A nanobody against a bacteriocin immunity protein

The target is a bacteriocin immunity protein from Bacillota: MEKDKEQLFYDALCEIADHVGDSLEKPISLSLLCLTHGISNDQKGKLFIGFNQVLNNNSYDDLVLEQFIEKAHKIAPQTTEFDKKVFVAFIKAFSINLIPELYPFSQTL

The starting nanobody, numbered sequentially along the chain: QLQLVESGGGLVQAGGSMRLSCAASRNIYHDNVGWHRQAPGKQRELVAKIVLGFTFYADSVKGRFTISRDNTKNTVYLQMNSLKVEDTAVYYCAAYDFSNKRWYWGQGTQVTVSS

Folding the sequences together gives this model.
Amino acid sequence: MEKDKEQLFYDALCEIADHVGDSLEKPISLSLLCLTHGISNDQKGKLFIGFNQVLNNNSYDDLVLEQFIEKAHKIAPQTTEFDKKVFVAFIKAFSINLIPELYPFSQTL
Amino acid sequence: QLQLVESGGGLVQAGGSMRLSCAASRNIYHDNVGWHRQAPGKQRELVAKIVLGFTFYADSVKGRFTISRDNTKNTVYLQMNSLKVEDTAVYYCAAYDFSNKRWYWGQGTQVTVSS
Repeated sequence: MEKDKEQLFYDALCEIADHVGDSLEKPISLSLLCLTHGISNDQKGKLFIGFNQVLNNNSYDDLVLEQFIEKAHKIAPQTTEFDKKVFVAFIKAFSINLIPELYPFSQTL
Repeated sequence: QLQLVESGGGLVQAGGSMRLSCAASRNIYHDNVGWHRQAPGKQRELVAKIVLGFTFYADSVKGRFTISRDNTKNTVYLQMNSLKVEDTAVYYCAAYDFSNKRWYWGQGTQVTVSS
């Protein structure tokens, strides 16, 4: 895809996201969050698997954010540079787009 | 309201194969759809799930079971190969509707694996 056209697509997505209220405090689009923070679609899929592994291997009462952070660091090393607010936004975005089982935990964050 | 109907369960010998079907009352491409199972006296556990193009499998079934979807029939399948006695359970289809934030469950279908 041409570079000029890619910029137009990105701008259109950002315009729409702004109108629906997408922000770090209230994340809506997981894919846009991935785009803006350098997470590839392949890494998004591996994070889906990794976060489901955390949920499937632990009771809800034992969940802590560090379990998800450890998974993310192994799958996408660039997440070691994320501050907590950004990482929490990813957890929330996953919970409303791909992993509904994550939603109750996401609300504690 | 989403309705889910499972079919395909029954009796099978260990080492055998079986395919479960979950027919939905509407298109479920954007829903998180999966299979859970509950053996007598045990807690219900996730087996496999699919949302968009992403799939997840519990460790106990990885490599033996395959979840797939036919969007033209609004149906999700669970292909179960190399069945073990430990796979004996009632299998439930479940879907999460992200727009209304609700889980919907089927009635369950019995799978019995005899040695």

All structures and changes in binding described here are computed predictions, and none has been checked by measurement.

The first mutant carries V51I in CDR2, and its predicted engagement of the target improves on the starting design. Valine lies against target F48 and L98, and isoleucine keeps both partners. The extra carbon probably fills the space beside these two hydrophobic side chains more completely. This mutant becomes the parent.

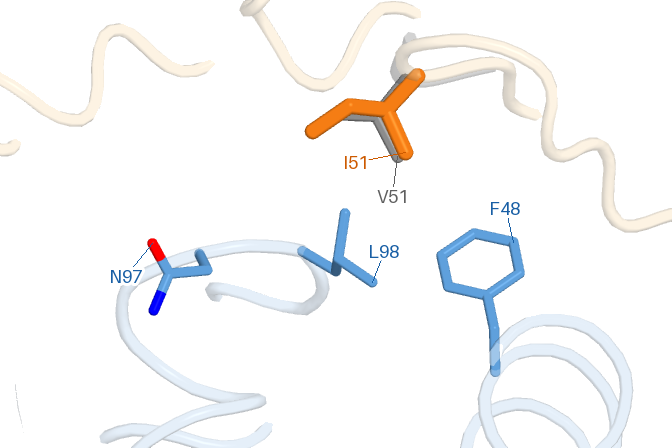
V51I beside target F48, N97 and L98, with the old side chain gray, the new one orange and target residues blue. Each close-up shows one of several predicted models, with close polar atoms joined by dashes; the discussion ignores those that don't recur across predictions.

Introducing K49I into CDR2 sharply decreases predicted affinity. The lysine forms a hydrogen bond to target N52 and a salt bridge with target E101. Isoleucine can do neither, and the mutant cannot be placed reliably on the target, which suggests that these polar links help set the binder's position. K49 stays.

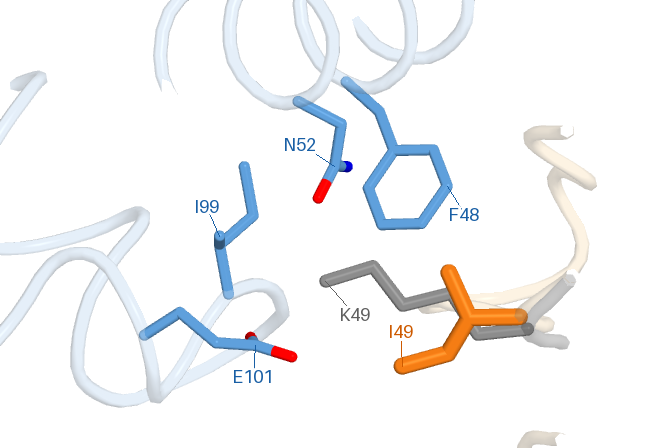
K49I overlaid on the parent's pose, with target F48, N52, I99 and E101.

W103S, in CDR3, yields a binder expected to grip less firmly than the parent. The tryptophan rests on target P100 and E101, whereas serine makes no lasting contact. It is presumably too small to replace the broad face of the indole, and the change is dropped.

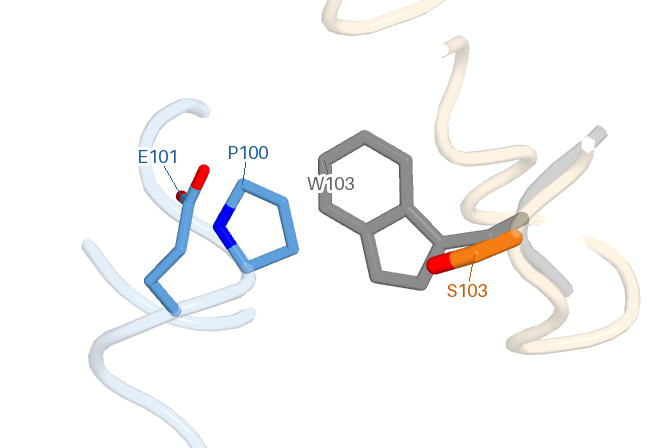
W103S with target P100 and E101.

With N32I in CDR1, modelled engagement falls far below the parent's. The asparagine touches target P100 and hydrogen-bonds to the backbone of target L98, but with isoleucine no convincing complex emerges. A branched, nonpolar side chain may fit badly so close to the target's backbone. The parent is kept.

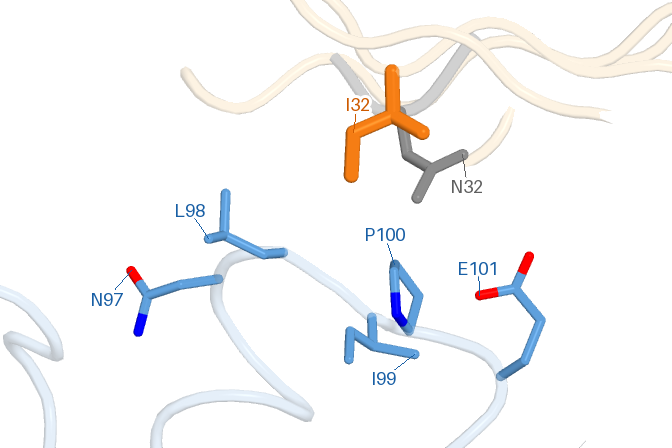
N32I alongside target residues N97 to E101.

Putting T55I into CDR2 leaves predicted affinity essentially unchanged. Threonine only grazes target F48 and I49, and isoleucine does the same, so the position seems too peripheral for added hydrophobicity to matter much. This mutant does not replace the parent.

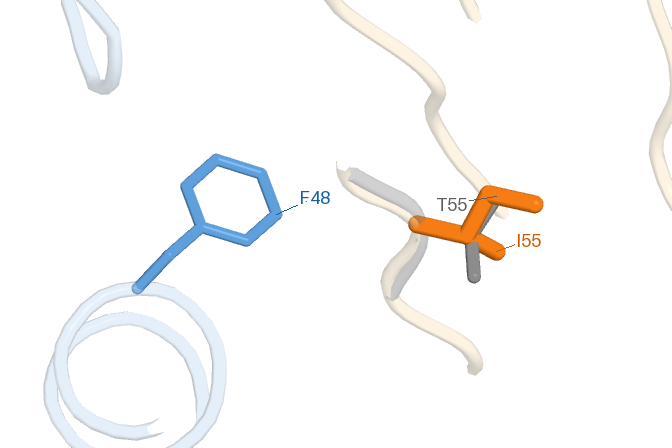
T55I near target F48.

F56R, next along CDR2, gives a binder predicted to hold the target far less firmly. The phenylalanine lies along a target helix, against I49, N52, Q53 and N56, while the arginine mutant has no dependable binding position. Although several of those neighbours are polar, they apparently suit a flat ring better than a flexible, charged chain. F56 is retained.

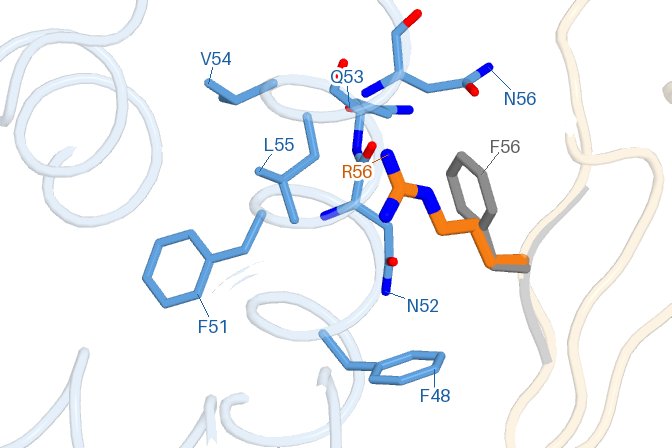
F56R overlaid on the parent's pose, with target residues including F48, N52, Q53 and N56.

The next mutant combines F54L in CDR2 with F98W in CDR3, and its computed engagement is comparable to the parent's. Leucine keeps target F48 and L98 but gives up the ring's contacts with K44 and G45. Tryptophan keeps target I96, N97, L98 and P100 and also reaches S95. A loss may be offsetting a gain, or both changes may be neutral. Neither is carried forward.

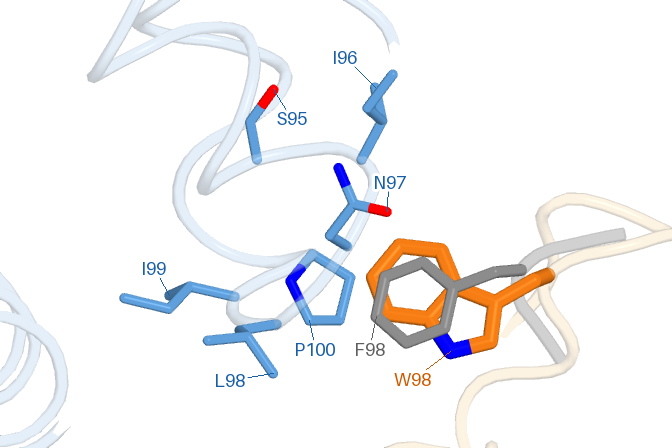
F98W against target residues S95 to P100.

Introducing W103H into CDR3 lowers predicted affinity. Histidine fails to hold the contacts that tryptophan makes with target P100 and E101. Taken with the serine mutant, this suggests that a small aromatic ring is insufficient and that the reach of the indole matters. W103 stays.

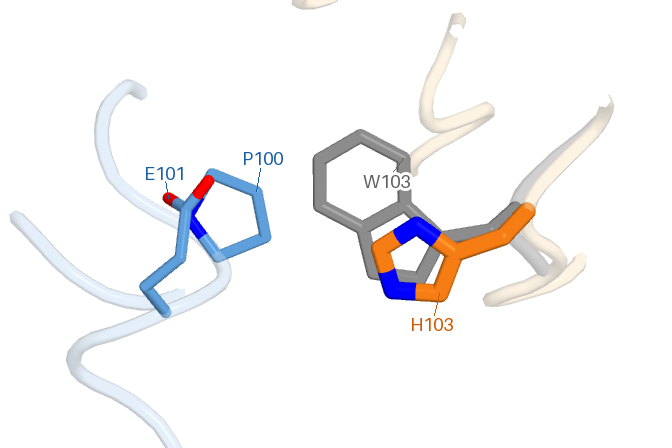
W103H with target P100 and E101.

T55V in CDR2 together with F98L in CDR3 yields a weaker predicted grip. Valine brushes target F48 and I49 just as threonine does. Leucine only skims target I96 and N97, where phenylalanine sits against those two as well as L98 and P100, and binder K49 also loses its packing against target N52. The missing ring is a plausible cause, but neither change is tested alone. Both are discarded.

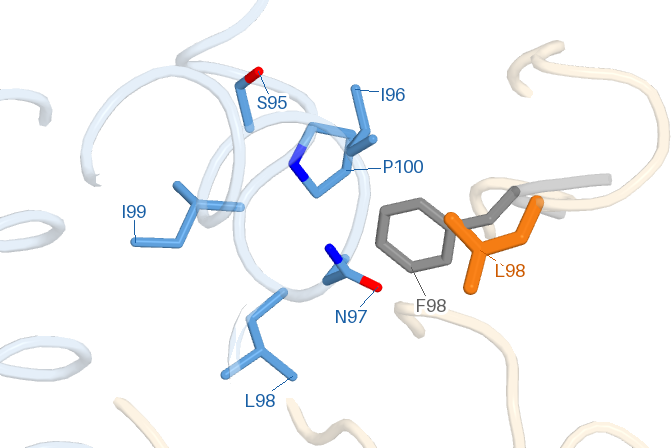
F98L against target residues S95 to P100.

Pairing F54Y with T55I in CDR2 improves modelled engagement over the parent. Tyrosine preserves the ring's contacts with target G45, F48 and L98, and replaces simple packing against target K44 with a hydrogen bond. Binder I55 remains at the fringe of target F48 and I49, and binder K49 again loses its packing against target N52, evidently a tolerable loss. Since T55I alone makes little difference, the new hydroxyl is the likelier source of the gain. Both changes join V51I in the new parent.

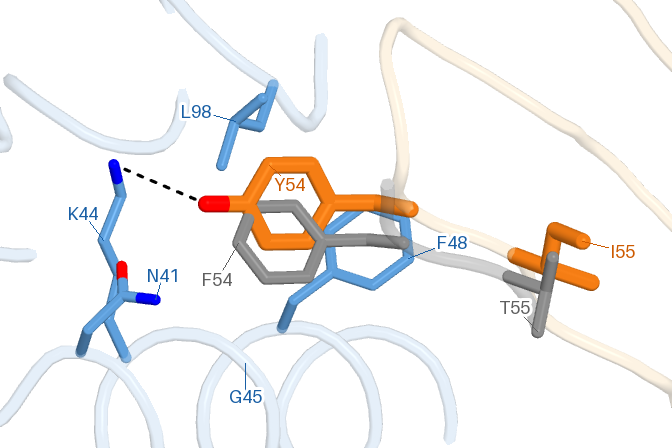
F54Y and T55I with target N41, K44, G45, F48 and L98.

Introducing Y96E into CDR3 greatly reduces predicted affinity. Glutamate still touches target P100, as tyrosine does, but the surrounding contacts shift. Binder N32 trades its hydrogen bond to the backbone of target L98 for one to E101, and binder F98 loses target I96 and N97. The tyrosine may therefore support its neighbours, and a negative charge near target E101 could add to the cost. Y96 is kept.

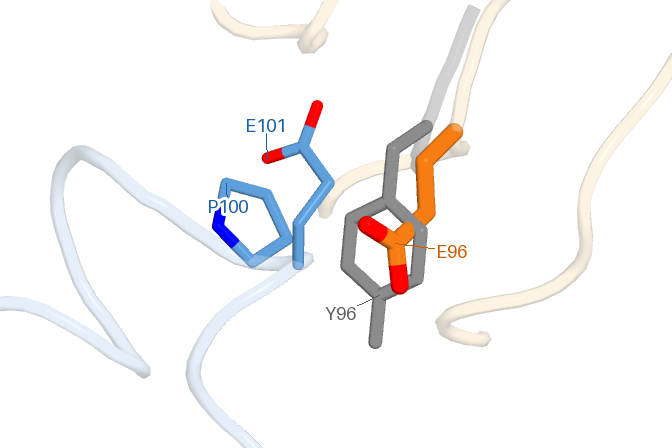
Y96E near target P100 and E101.

L52M, in CDR2, yields a binder expected to grip about as firmly as the parent. Both leucine and methionine make only glancing contact with target L98, so there seems little to gain by exchanging them. The leucine remains.

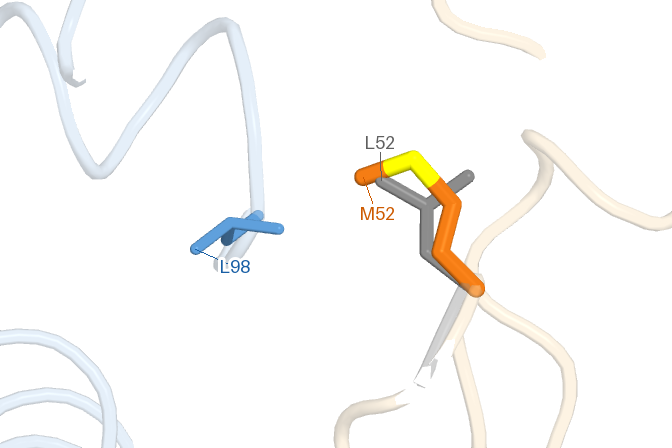
L52M near target L98.

With F56L in CDR2, predicted engagement is much reduced. Leucine still meets target F48, I49 and N52 but no longer reaches Q53 and N56 farther along the helix. Elsewhere, binder Y54 gains a hydrogen bond to target N41 and packing against K44, and binder K101 gains a hydrogen bond to target Y103, yet these do not compensate. Together with the arginine mutant, this argues for a ring that spans the helical surface. F56 stays.

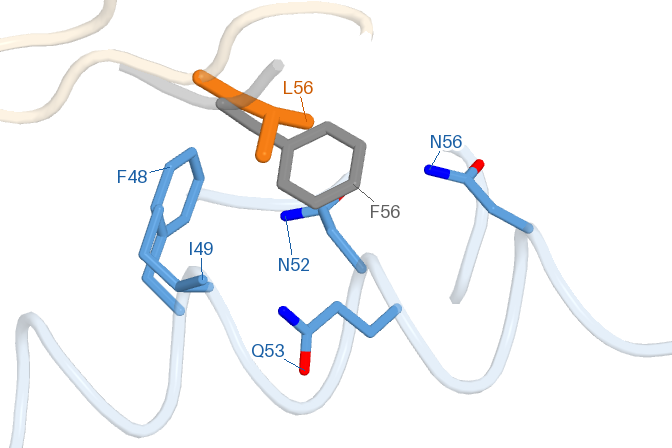
F56L along target F48, I49, N52, Q53 and N56.

Introducing N32S into CDR1 increases predicted affinity. Serine keeps the contact with target P100 and loses asparagine's hydrogen bond to the backbone of target L98, so the contacts do not explain the gain. That bond is apparently dispensable, and the earlier isoleucine more likely suffers from its shape or hydrophobicity in a spot that suits a small polar residue. N32S is carried into the parent.

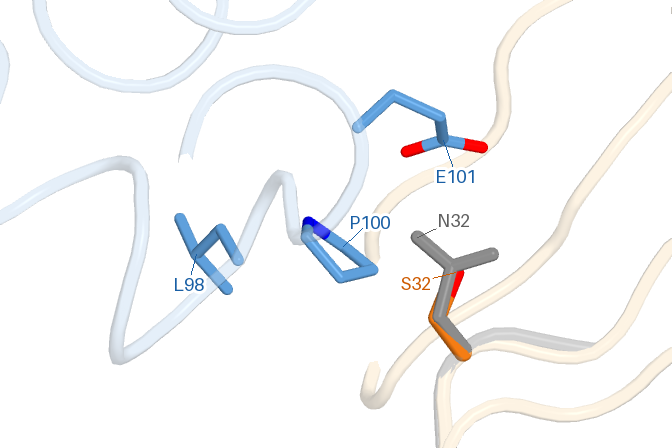
N32S with target L98, P100 and E101.

R102Q, in CDR3, gives much the same predicted grip as the parent. Neither arginine nor glutamine makes a persistent contact with the target, which is consistent with the charge mattering little here. The change is not kept.

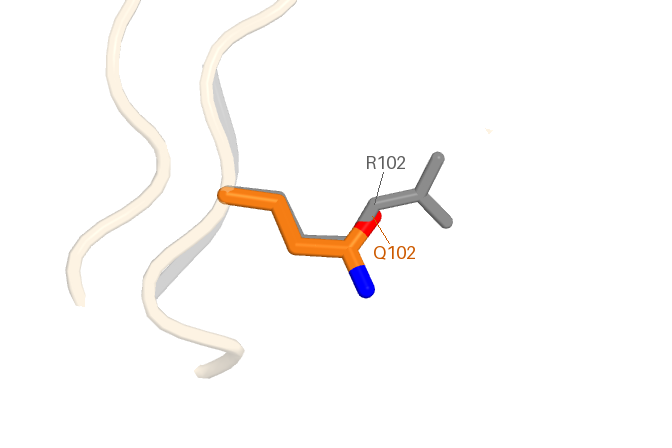
R102Q, with no target residue close enough to be drawn.

With K49Y in CDR2, computed engagement drops steeply. In the parent, the lysine hydrogen-bonds to target N52 and lies against target E101, forming a salt bridge with it. The tyrosine mutant finds no well-defined place on the target. Tyrosine can donate a hydrogen bond but, like isoleucine, lacks the positive charge and slender, flexible chain that this site seems to need. K49 is retained.

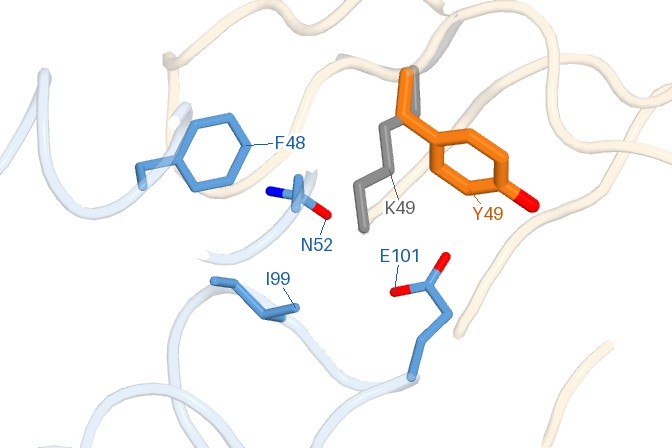
K49Y overlaid on the parent's pose, with target F48, N52, I99 and E101.

The best design carries N32S, V51I, F54Y and T55I. It is predicted to bind far better than the starting nanobody, and its interface is modelled with confidence.

Its sequence is: QLQLVESGGGLVQAGGSMRLSCAASRNIYHDSVGWHRQAPGKQRELVAKIILGYIFYADSVKGRFTISRDNTKNTVYLQMNSLKVEDTAVYYCAAYDFSNKRWYWGQGTQVTVSS

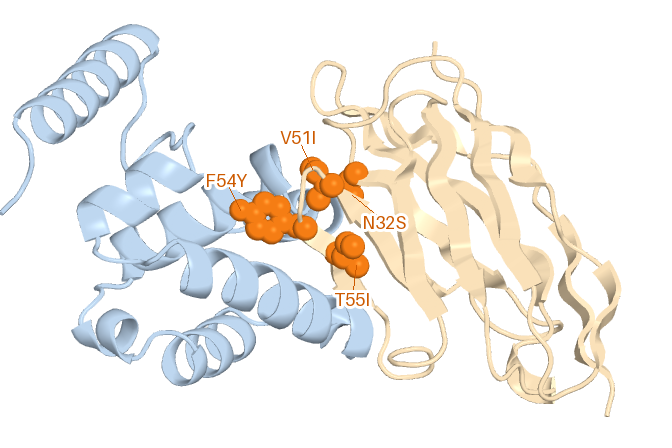
The whole final complex, with the target pale blue, the binder pale orange and side chains that differ from the start as orange spheres.

The predictions favor a binder that covers two largely helical stretches of this target, K44 to N56 and I96 to E101. CDR2 bridges them. Binder position 49 calls for lysine, linking target N52 and E101, while isoleucine at 51 suits the hydrophobic pair of target F48 and L98. Tyrosine at 54 covers that same pair and hydrogen-bonds to target K44, and phenylalanine at 56 extends along the helix to target N56.

Around target P100, the predictions favor large aromatic residues at binder positions 96, 98 and 103, with a small, polar serine at 32. Binder positions 52, 55 and 102 appear indifferent to the single changes tried. The things to avoid are replacing the lysine at 49 with an uncharged residue, putting a branched hydrophobic residue at 32, and exchanging the rings at 56, 96, 103 and probably 98 for smaller side chains or, at 56 and 96, charged ones.